The target is DksA C4-type domain-containing protein.

Target sequence: MSEPGILLTARALVLHDLAARGFDDAVTVSALEDAVAERQWWLDQWPDGAEHIAGLVAQDMQDRLTDSGVRWPRCTACDDLNDHELRIEPELGPDPHWVCERAGISVSRLGQLT

Starting nanobody (VHH), numbered sequentially along the chain: QVQLVESGGGMVQPGGSLRLSCAASGFTSSDGEMSWVRRAPGKGPEWVSSIKWRRGRKLYADSVKGRFTISRDNAKNTLYLQMNSLKPEDTALYYCAKHSIQNGQPEIDWGQGTQVTVSS

Folding the sequences together gives this model.
């Protein structure tokens, strides 16, 4: 396996989407490193869960940013008047996507946000 | 110093139910994630379920989805696992774990475990 490869891939996908919305400052990158490190321990407990890591890291970053009062990633895909964030689906599984729950649409794959 | 104490294990027939508890103490932050992990005889650790502290997001392994429910009581600082429709393959030592990051280093605190045995 290569847990380093899986964690590095998850980090790259989530970092891309953070940077796409302007969240690539040192504080945010440090939080991403922490989220990735936390998932190393999770993967040690469940090696067969490797396919879930990228989606979990993205959700970890949403939780951390929410704690700082930051909504990420903001939805730009629907005509709804209210500011809201996209959601990772599936919450556990391969090939996670950013989804707008209000419109019921898939916006992009994780790592391809614009 | 984090301390986690599991209870509620026991012997039960297939199809039965048990409720595990994990009493947590020794931490001041509600941040992080708590998990149930099990070890069956002759097997390595298997993650069962997790709950995120702030958002309350609940995650389940496919092998238990629909049968197990994770929950917590914030006032009592206690994590629960309701296990229904138990099968012999659920037999394992069940641990709760608290996940945190300290100075960029991941830390996991473990309980001693509670035994669940499902046999006819």

All structures and changes in binding described here are computed, and none is confirmed by measurement.

## Variant 1: E33R/R55N

Binder Glu33 in CDR1 forms a salt bridge with target Arg39, close to the target's acidic Glu38 and Asp60. Binder Arg55 in CDR2 pairs with target Asp63 and Glu85. How does E33R/R55N compare with the starting design, the initial reference?

Prediction: It is far inferior by the score, with no reliable binding arrangement. Both mutations remove charge pairs, a plausible cost, but their effects cannot be separated.

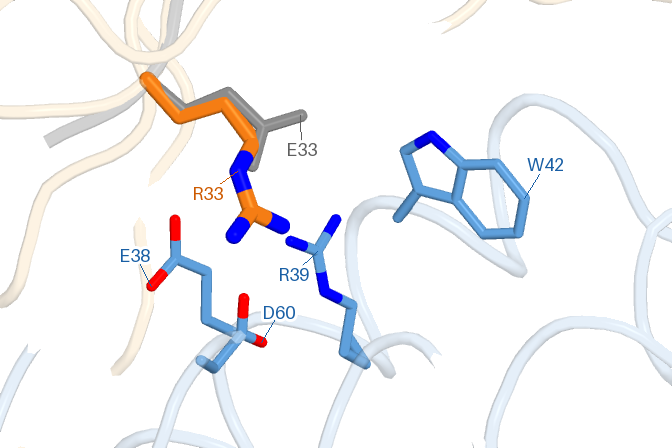
E33R, overlaid on the reference pose, is shown with target Glu38, Arg39, Trp42 and Asp60 (old side chain gray, new orange, target residues blue). Here and below, any dashes link polar atoms that lie close in one sampled model; the discussion ignores those that don't recur across predictions.

## Variant 2: R57I

Binder Arg57 in CDR2 rests against target Gln59 and hydrogen-bonds to it, but lies near the target's positive Arg87. What does R57I do?

Prediction: The calculation disfavors it. Isoleucine only grazes target Gln59 and Glu91, although binder Arg54 gains contact with target Thr66. Losing the Gln59 interaction may outweigh any relief from repulsion.

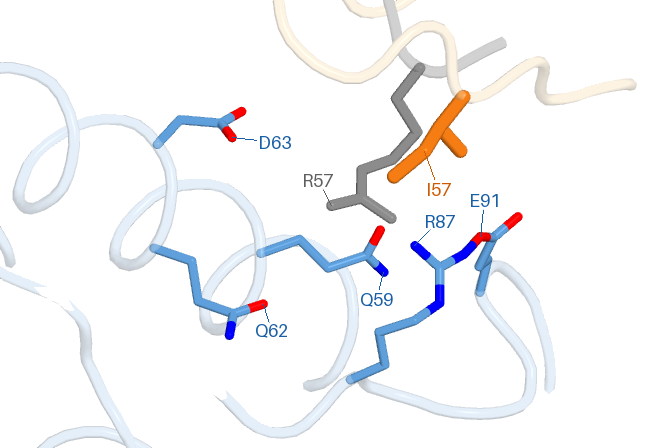
R57I is shown with target Gln59, Arg87 and Glu91.

## Variant 3: E33D

E33D shortens the binder acid that pairs with target Arg39, keeping its charge. Does one carbon matter?

Prediction: The variant is strongly disfavored and cannot be placed reliably on the target. Charge alone seems insufficient, perhaps because the salt bridge needs glutamate's reach.

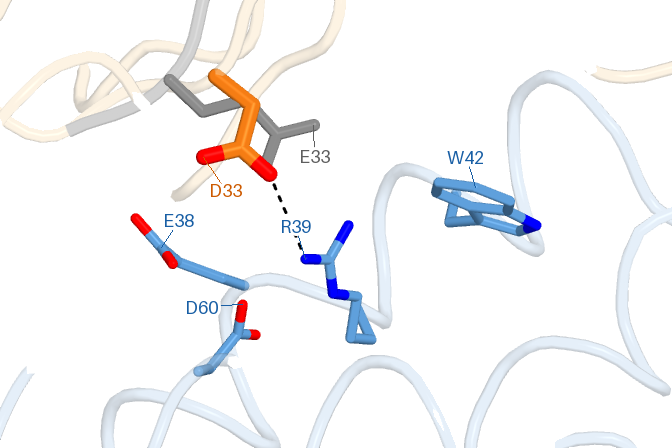
E33D is shown with target Glu38, Arg39 and Asp60.

## Variant 4: S50R

Binder Ser50 in CDR2 lightly brushes target Trp42. What happens when S50R puts a long, positive side chain there?

Prediction: It is inferior by the score, and its placement is uncertain. Crowding near target Trp42 is possible, but there are no dependable contacts to show it.

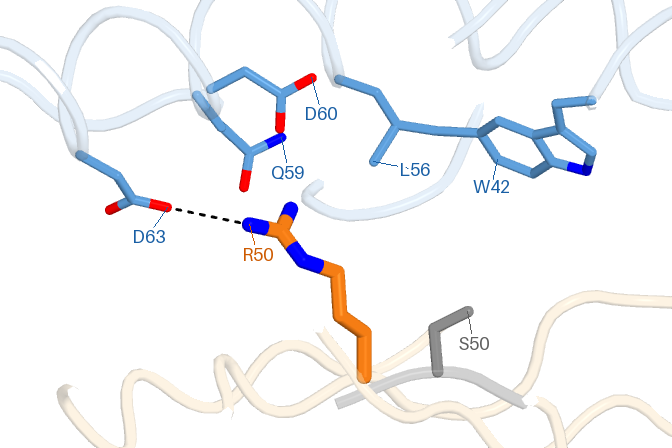
S50R appears with target Trp42, Leu56 and Asp60.

## Variant 5: E33P

E33P exchanges the binder's partner for target Arg39 for an uncharged ring that restricts the backbone. How does it fare?

Prediction: The calculation heavily disfavors it and finds no convincing pose. Proline cannot form the salt bridge and may also distort CDR1.

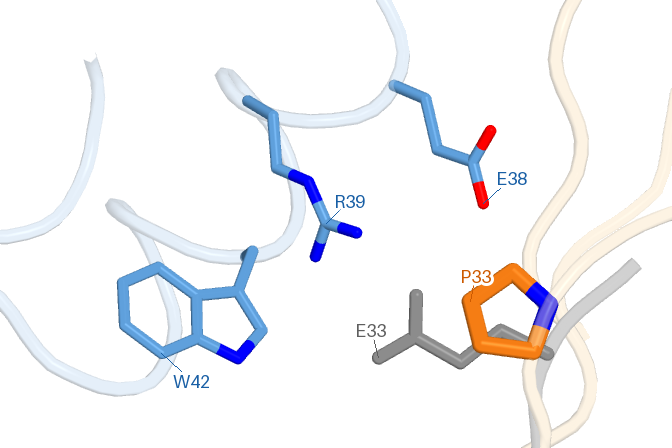
E33P, overlaid on the reference pose, appears with target Glu38, Arg39 and Trp42.

## Variant 6: H99F

Binder His99 in CDR3 makes only marginal contact with target Glu38. What follows when H99F substitutes a nonpolar ring?

Prediction: H99F is superior by the score and becomes the reference. Phenylalanine lies against target Trp42, and this aromatic contact probably suits it better than polar histidine. The nanobody also repositions: its Pro45 meets target Asp48, its Trp47 meets target His52, and its Tyr60 forms a backbone hydrogen bond with target Glu91. Binder Trp110 leaves target Gln45.

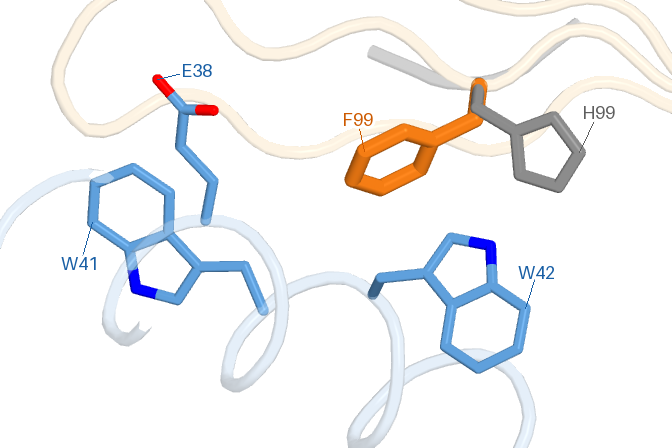
H99F is shown with target Glu38, Trp41 and Trp42, the earlier binder overlaid on the new pose.

## Variant 7: E33R

Binder Glu33 still pairs with target Arg39 in this reference. What does reversing its charge with E33R alone do?

Prediction: The result is far inferior by the score, without a trustworthy pose. Arginine probably repels target Arg39 where glutamate attracts it.

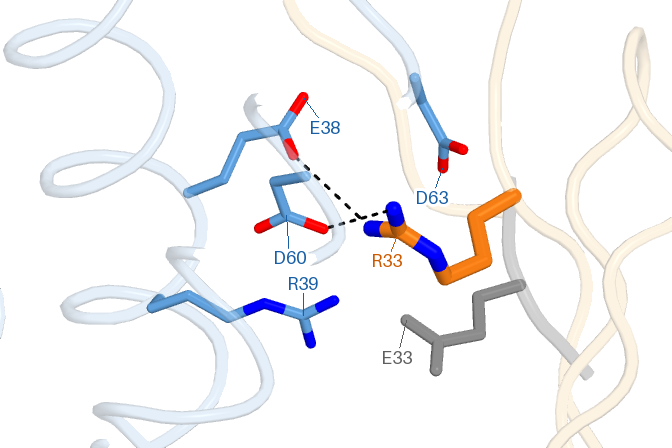
E33R is drawn with target Glu38, Arg39, Asp60 and Asp63.

## Variant 8: I101V

Binder Ile101 in CDR3 sits against target Glu38. Does trimming it with I101V change anything?

Prediction: The two designs are about level by the score, so the reference stays. Valine only skims target Glu38, while binder Arg57 gains a salt bridge with target Glu85. These changes may offset each other.

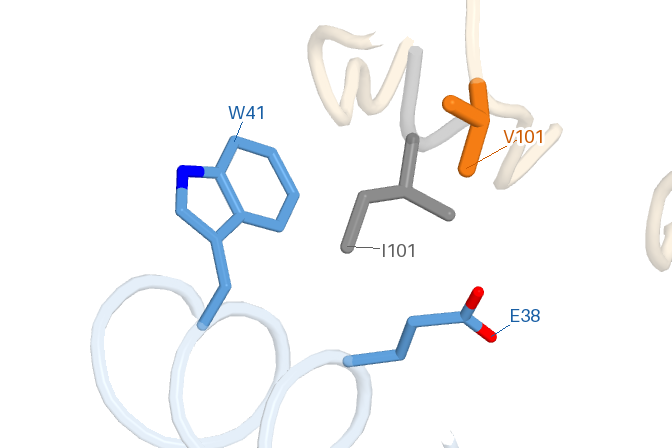
I101V is shown with target Glu38 and Trp41.

## Variant 9: P106F

Binder Pro106 in CDR3 leans on target Trp41. How does the larger, aromatic ring of P106F compare?

Prediction: The calculation has no clear preference, and proline stays. Phenylalanine contacts target Trp41 and also Glu38, but the extra surface apparently brings little net benefit.

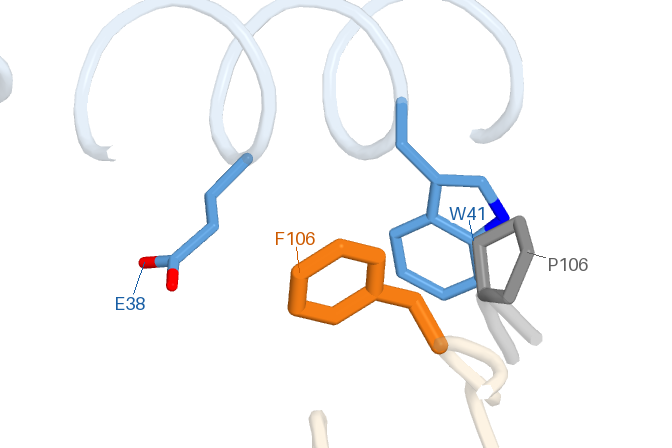
P106F appears with target Glu38 and Trp41.

## Variant 10: W53P

Binder Trp53 in CDR2 has no consistent contact with the target. What comes of W53P?

Prediction: It is favored by the calculation and joins H99F in the reference. Proline makes no lasting target contact either, though binder Asp62 now meets target Pro90. Local contacts do not explain the gain; proline may restrict CDR2 to a useful shape.

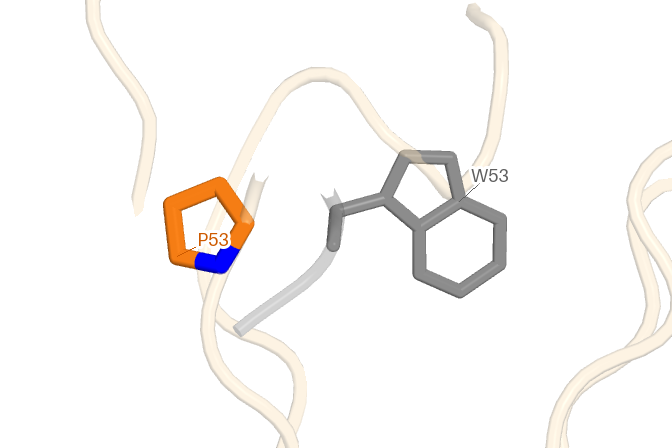
W53P is shown with no target residue near enough to draw.

## Variant 11: K52S/P106V

Binder Lys52 in CDR2 forms salt bridges with target Asp60 and Asp63, near the target's positive Arg39. Binder Pro106 contacts target Trp41. How does K52S/P106V fare?

Prediction: The pair is strongly disfavored, and no dependable pose emerges. Lost salt bridges, an altered CDR3 shape or both could be responsible.

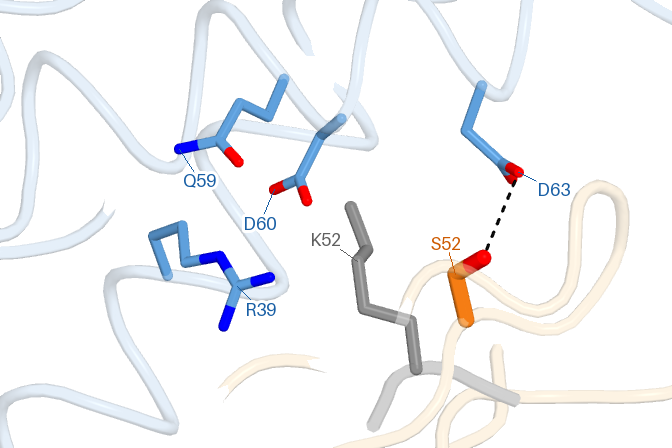
K52S is drawn with target Arg39, Asp60 and Asp63.

## Variant 12: R57Y/F99M

Binder Arg57 now pairs with target Asp63, and binder Phe99 lies against target Trp41 and Trp42. What does R57Y/F99M do?

Prediction: By the score, it is inferior. Tyrosine makes only glancing contacts, while methionine touches target Glu38 and Trp41 but misses Trp42. The nanobody moves, and its framework loses contact with target Asp48, His52 and Leu56. The missing salt bridge and the missing ring at position 99 may both contribute.

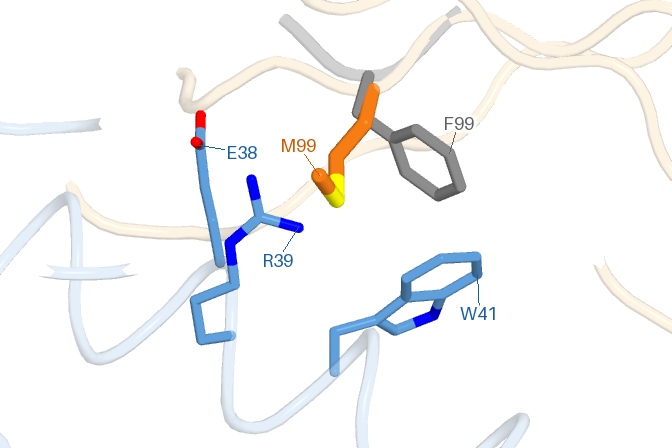
F99M is shown with target Glu38, Arg39 and Trp41, the earlier binder overlaid on the new pose.

## Variant 13: I101V

With W53P in place, binder Ile101 has no persistent target contact. How does I101V behave in this setting?

Prediction: It is neither favored nor disfavored, and is not adopted. Valine brushes target Glu38 and binder Ile108 meets target Trp41. Those gains may be balanced by binder Arg55 leaving target Asp67 and binder Asp62 leaving target Pro90.

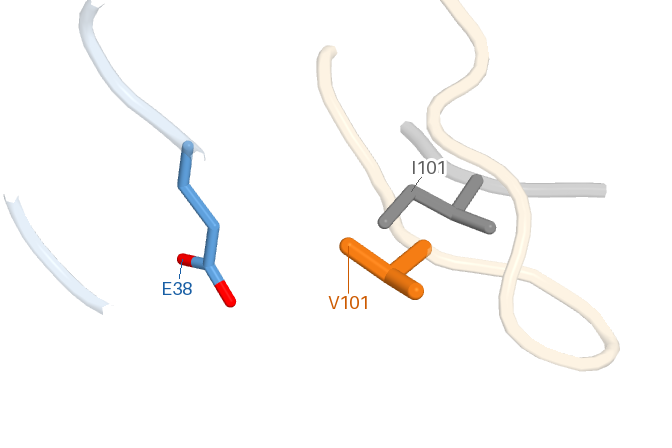
I101V appears with target Glu38.

## Variant 14: F99N

F99N puts a small amide in place of the binder ring that contacts target Trp41 and Trp42. What is the result?

Prediction: It is inferior by a wide margin. Asparagine merely grazes target Glu38, and the repositioned framework loses contacts with target Trp46, Asp48 and His52 while regaining Gln45. A small polar group probably cannot cover the tryptophans as phenylalanine does.

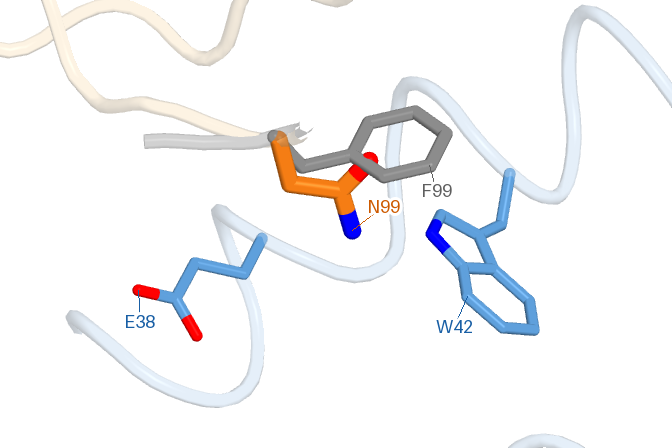
F99N is shown with target Glu38 and Trp42, the earlier binder overlaid on the new pose.

## Variant 15: K52S/I101V

Binder Lys52 bridges target Asp60 and Asp63 beside target Arg39, while binder Ile101 lacks a regular partner. What happens with K52S/I101V?

Prediction: The calculation favors the pair, which enters the reference. Serine hydrogen-bonds to target Asp63. Valine nestles against target Asp34, Ala37 and Glu38, with backbone hydrogen bonds to target Glu38 and Arg64. The nanobody resettles, bringing its Pro53 and Arg54 against target Asp63 and giving up framework contacts with target Asp48, His52 and Leu56.

Since I101V alone is neutral, serine seems to enable the new fit, perhaps by removing bulk and repulsion near target Arg39. Yet K52S is strongly disfavored alongside P106V, so its value appears to depend on context.

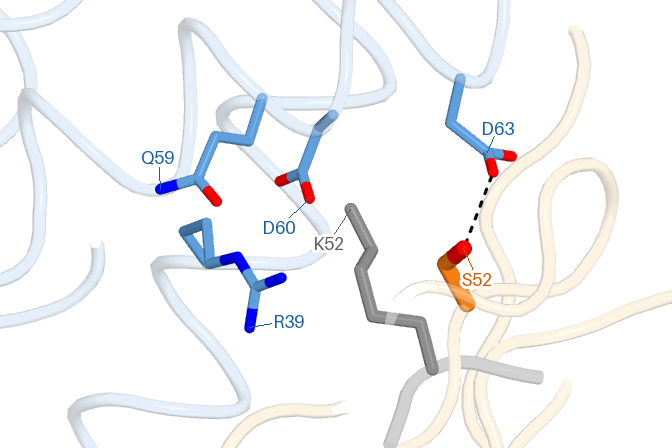
K52S appears with target Arg39, Asp60 and Asp63.

## Variant 16: S52T/F99M

Binder Ser52 hydrogen-bonds to target Asp63, and binder Phe99 now contacts target Glu38 and Trp41. How does S52T/F99M compare?

Prediction: It is far inferior by the score. Methionine keeps phenylalanine's partners, but threonine loses the hydrogen bond. Target Asp63 also loses interactions with binder Pro53 and Arg54, pairing instead with binder Arg55 and Arg57. Threonine's extra methyl may disturb a close fit, though neither mutation is tested alone.

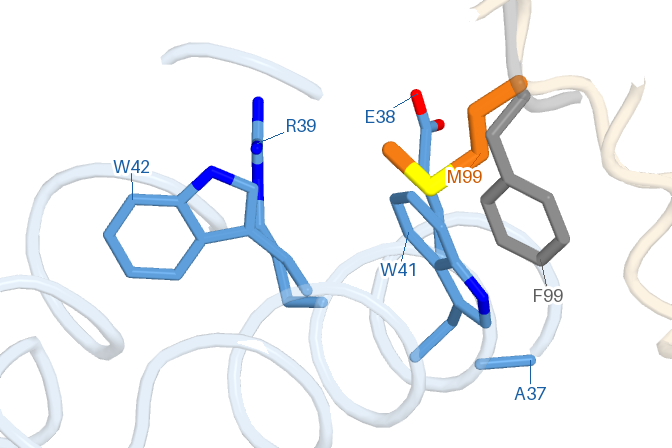
F99M is drawn with target Glu38, Trp41 and Trp42.

## Variant 17: L59F

Binder Leu59 in CDR2 rests against target Leu92. What does a larger hydrophobic side chain, L59F, bring?

Prediction: The calculation strongly disfavors it. Phenylalanine contacts target Leu56 and Gln59 instead. Binder Arg57 gains a hydrogen bond to target Gln62, but binder Glu33 approaches the like-charged target Glu38. The ring may trade a well-matched contact for a less suitable arrangement.

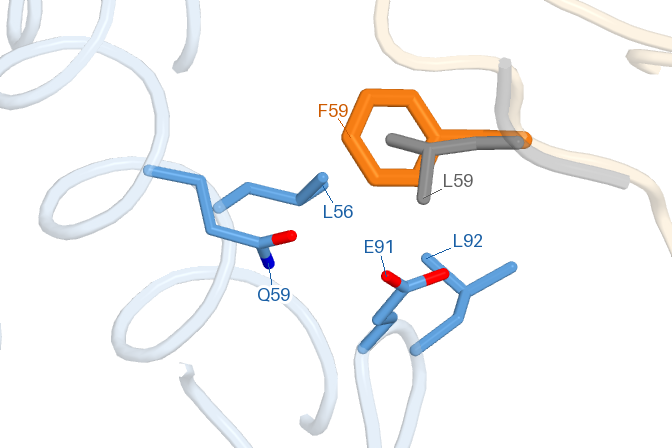
L59F is shown with target Leu56, Gln59, Glu91 and Leu92.

## The resulting design

The overall best is variant 15, which carries K52S/W53P/H99F/I101V. It is far superior to the start by the score, and its interface is predicted with confidence.

Final sequence: QVQLVESGGGMVQPGGSLRLSCAASGFTSSDGEMSWVRRAPGKGPEWVSSISPRRGRKLYADSVKGRFTISRDNAKNTLYLQMNSLKPEDTALYYCAKFSVQNGQPEIDWGQGTQVTVSS

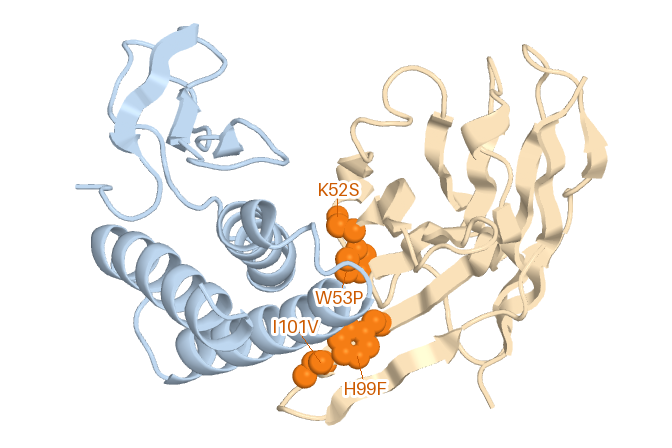
The final complex shows the target in pale blue and the binder in pale orange, with side chains that differ from the start as orange spheres.

## What the predictions favor

In CDR1, the predictions favor glutamate at binder position 33, opposite target Arg39. In CDR3, they favor phenylalanine at 99, by the target's Trp41 and Trp42, and valine at 101, against target Asp34, Ala37 and Glu38, when serine occupies binder position 52.

In CDR2, that small serine and Pro53 fit against target Asp63, and binder Leu59 supplies a moderately sized hydrophobic partner for target Leu92. Binder Arg57 contacts target Gln59, while binder Arg54 and Arg55 offer positive charge to target Asp63, Asp67 and Glu85. Binder Trp47 covers target Trp42, Trp46 and Leu92, and binder Ile108 and Trp110 meet target Trp41. The roles of binder positions 47, 54, 55, 108 and 110 rest on modelled contacts, since no variant isolates them.

The predictions argue against shortening, removing or reversing the acid at binder position 33, and against arginine at 50, isoleucine at 57, phenylalanine at 59 or a small polar residue at 99.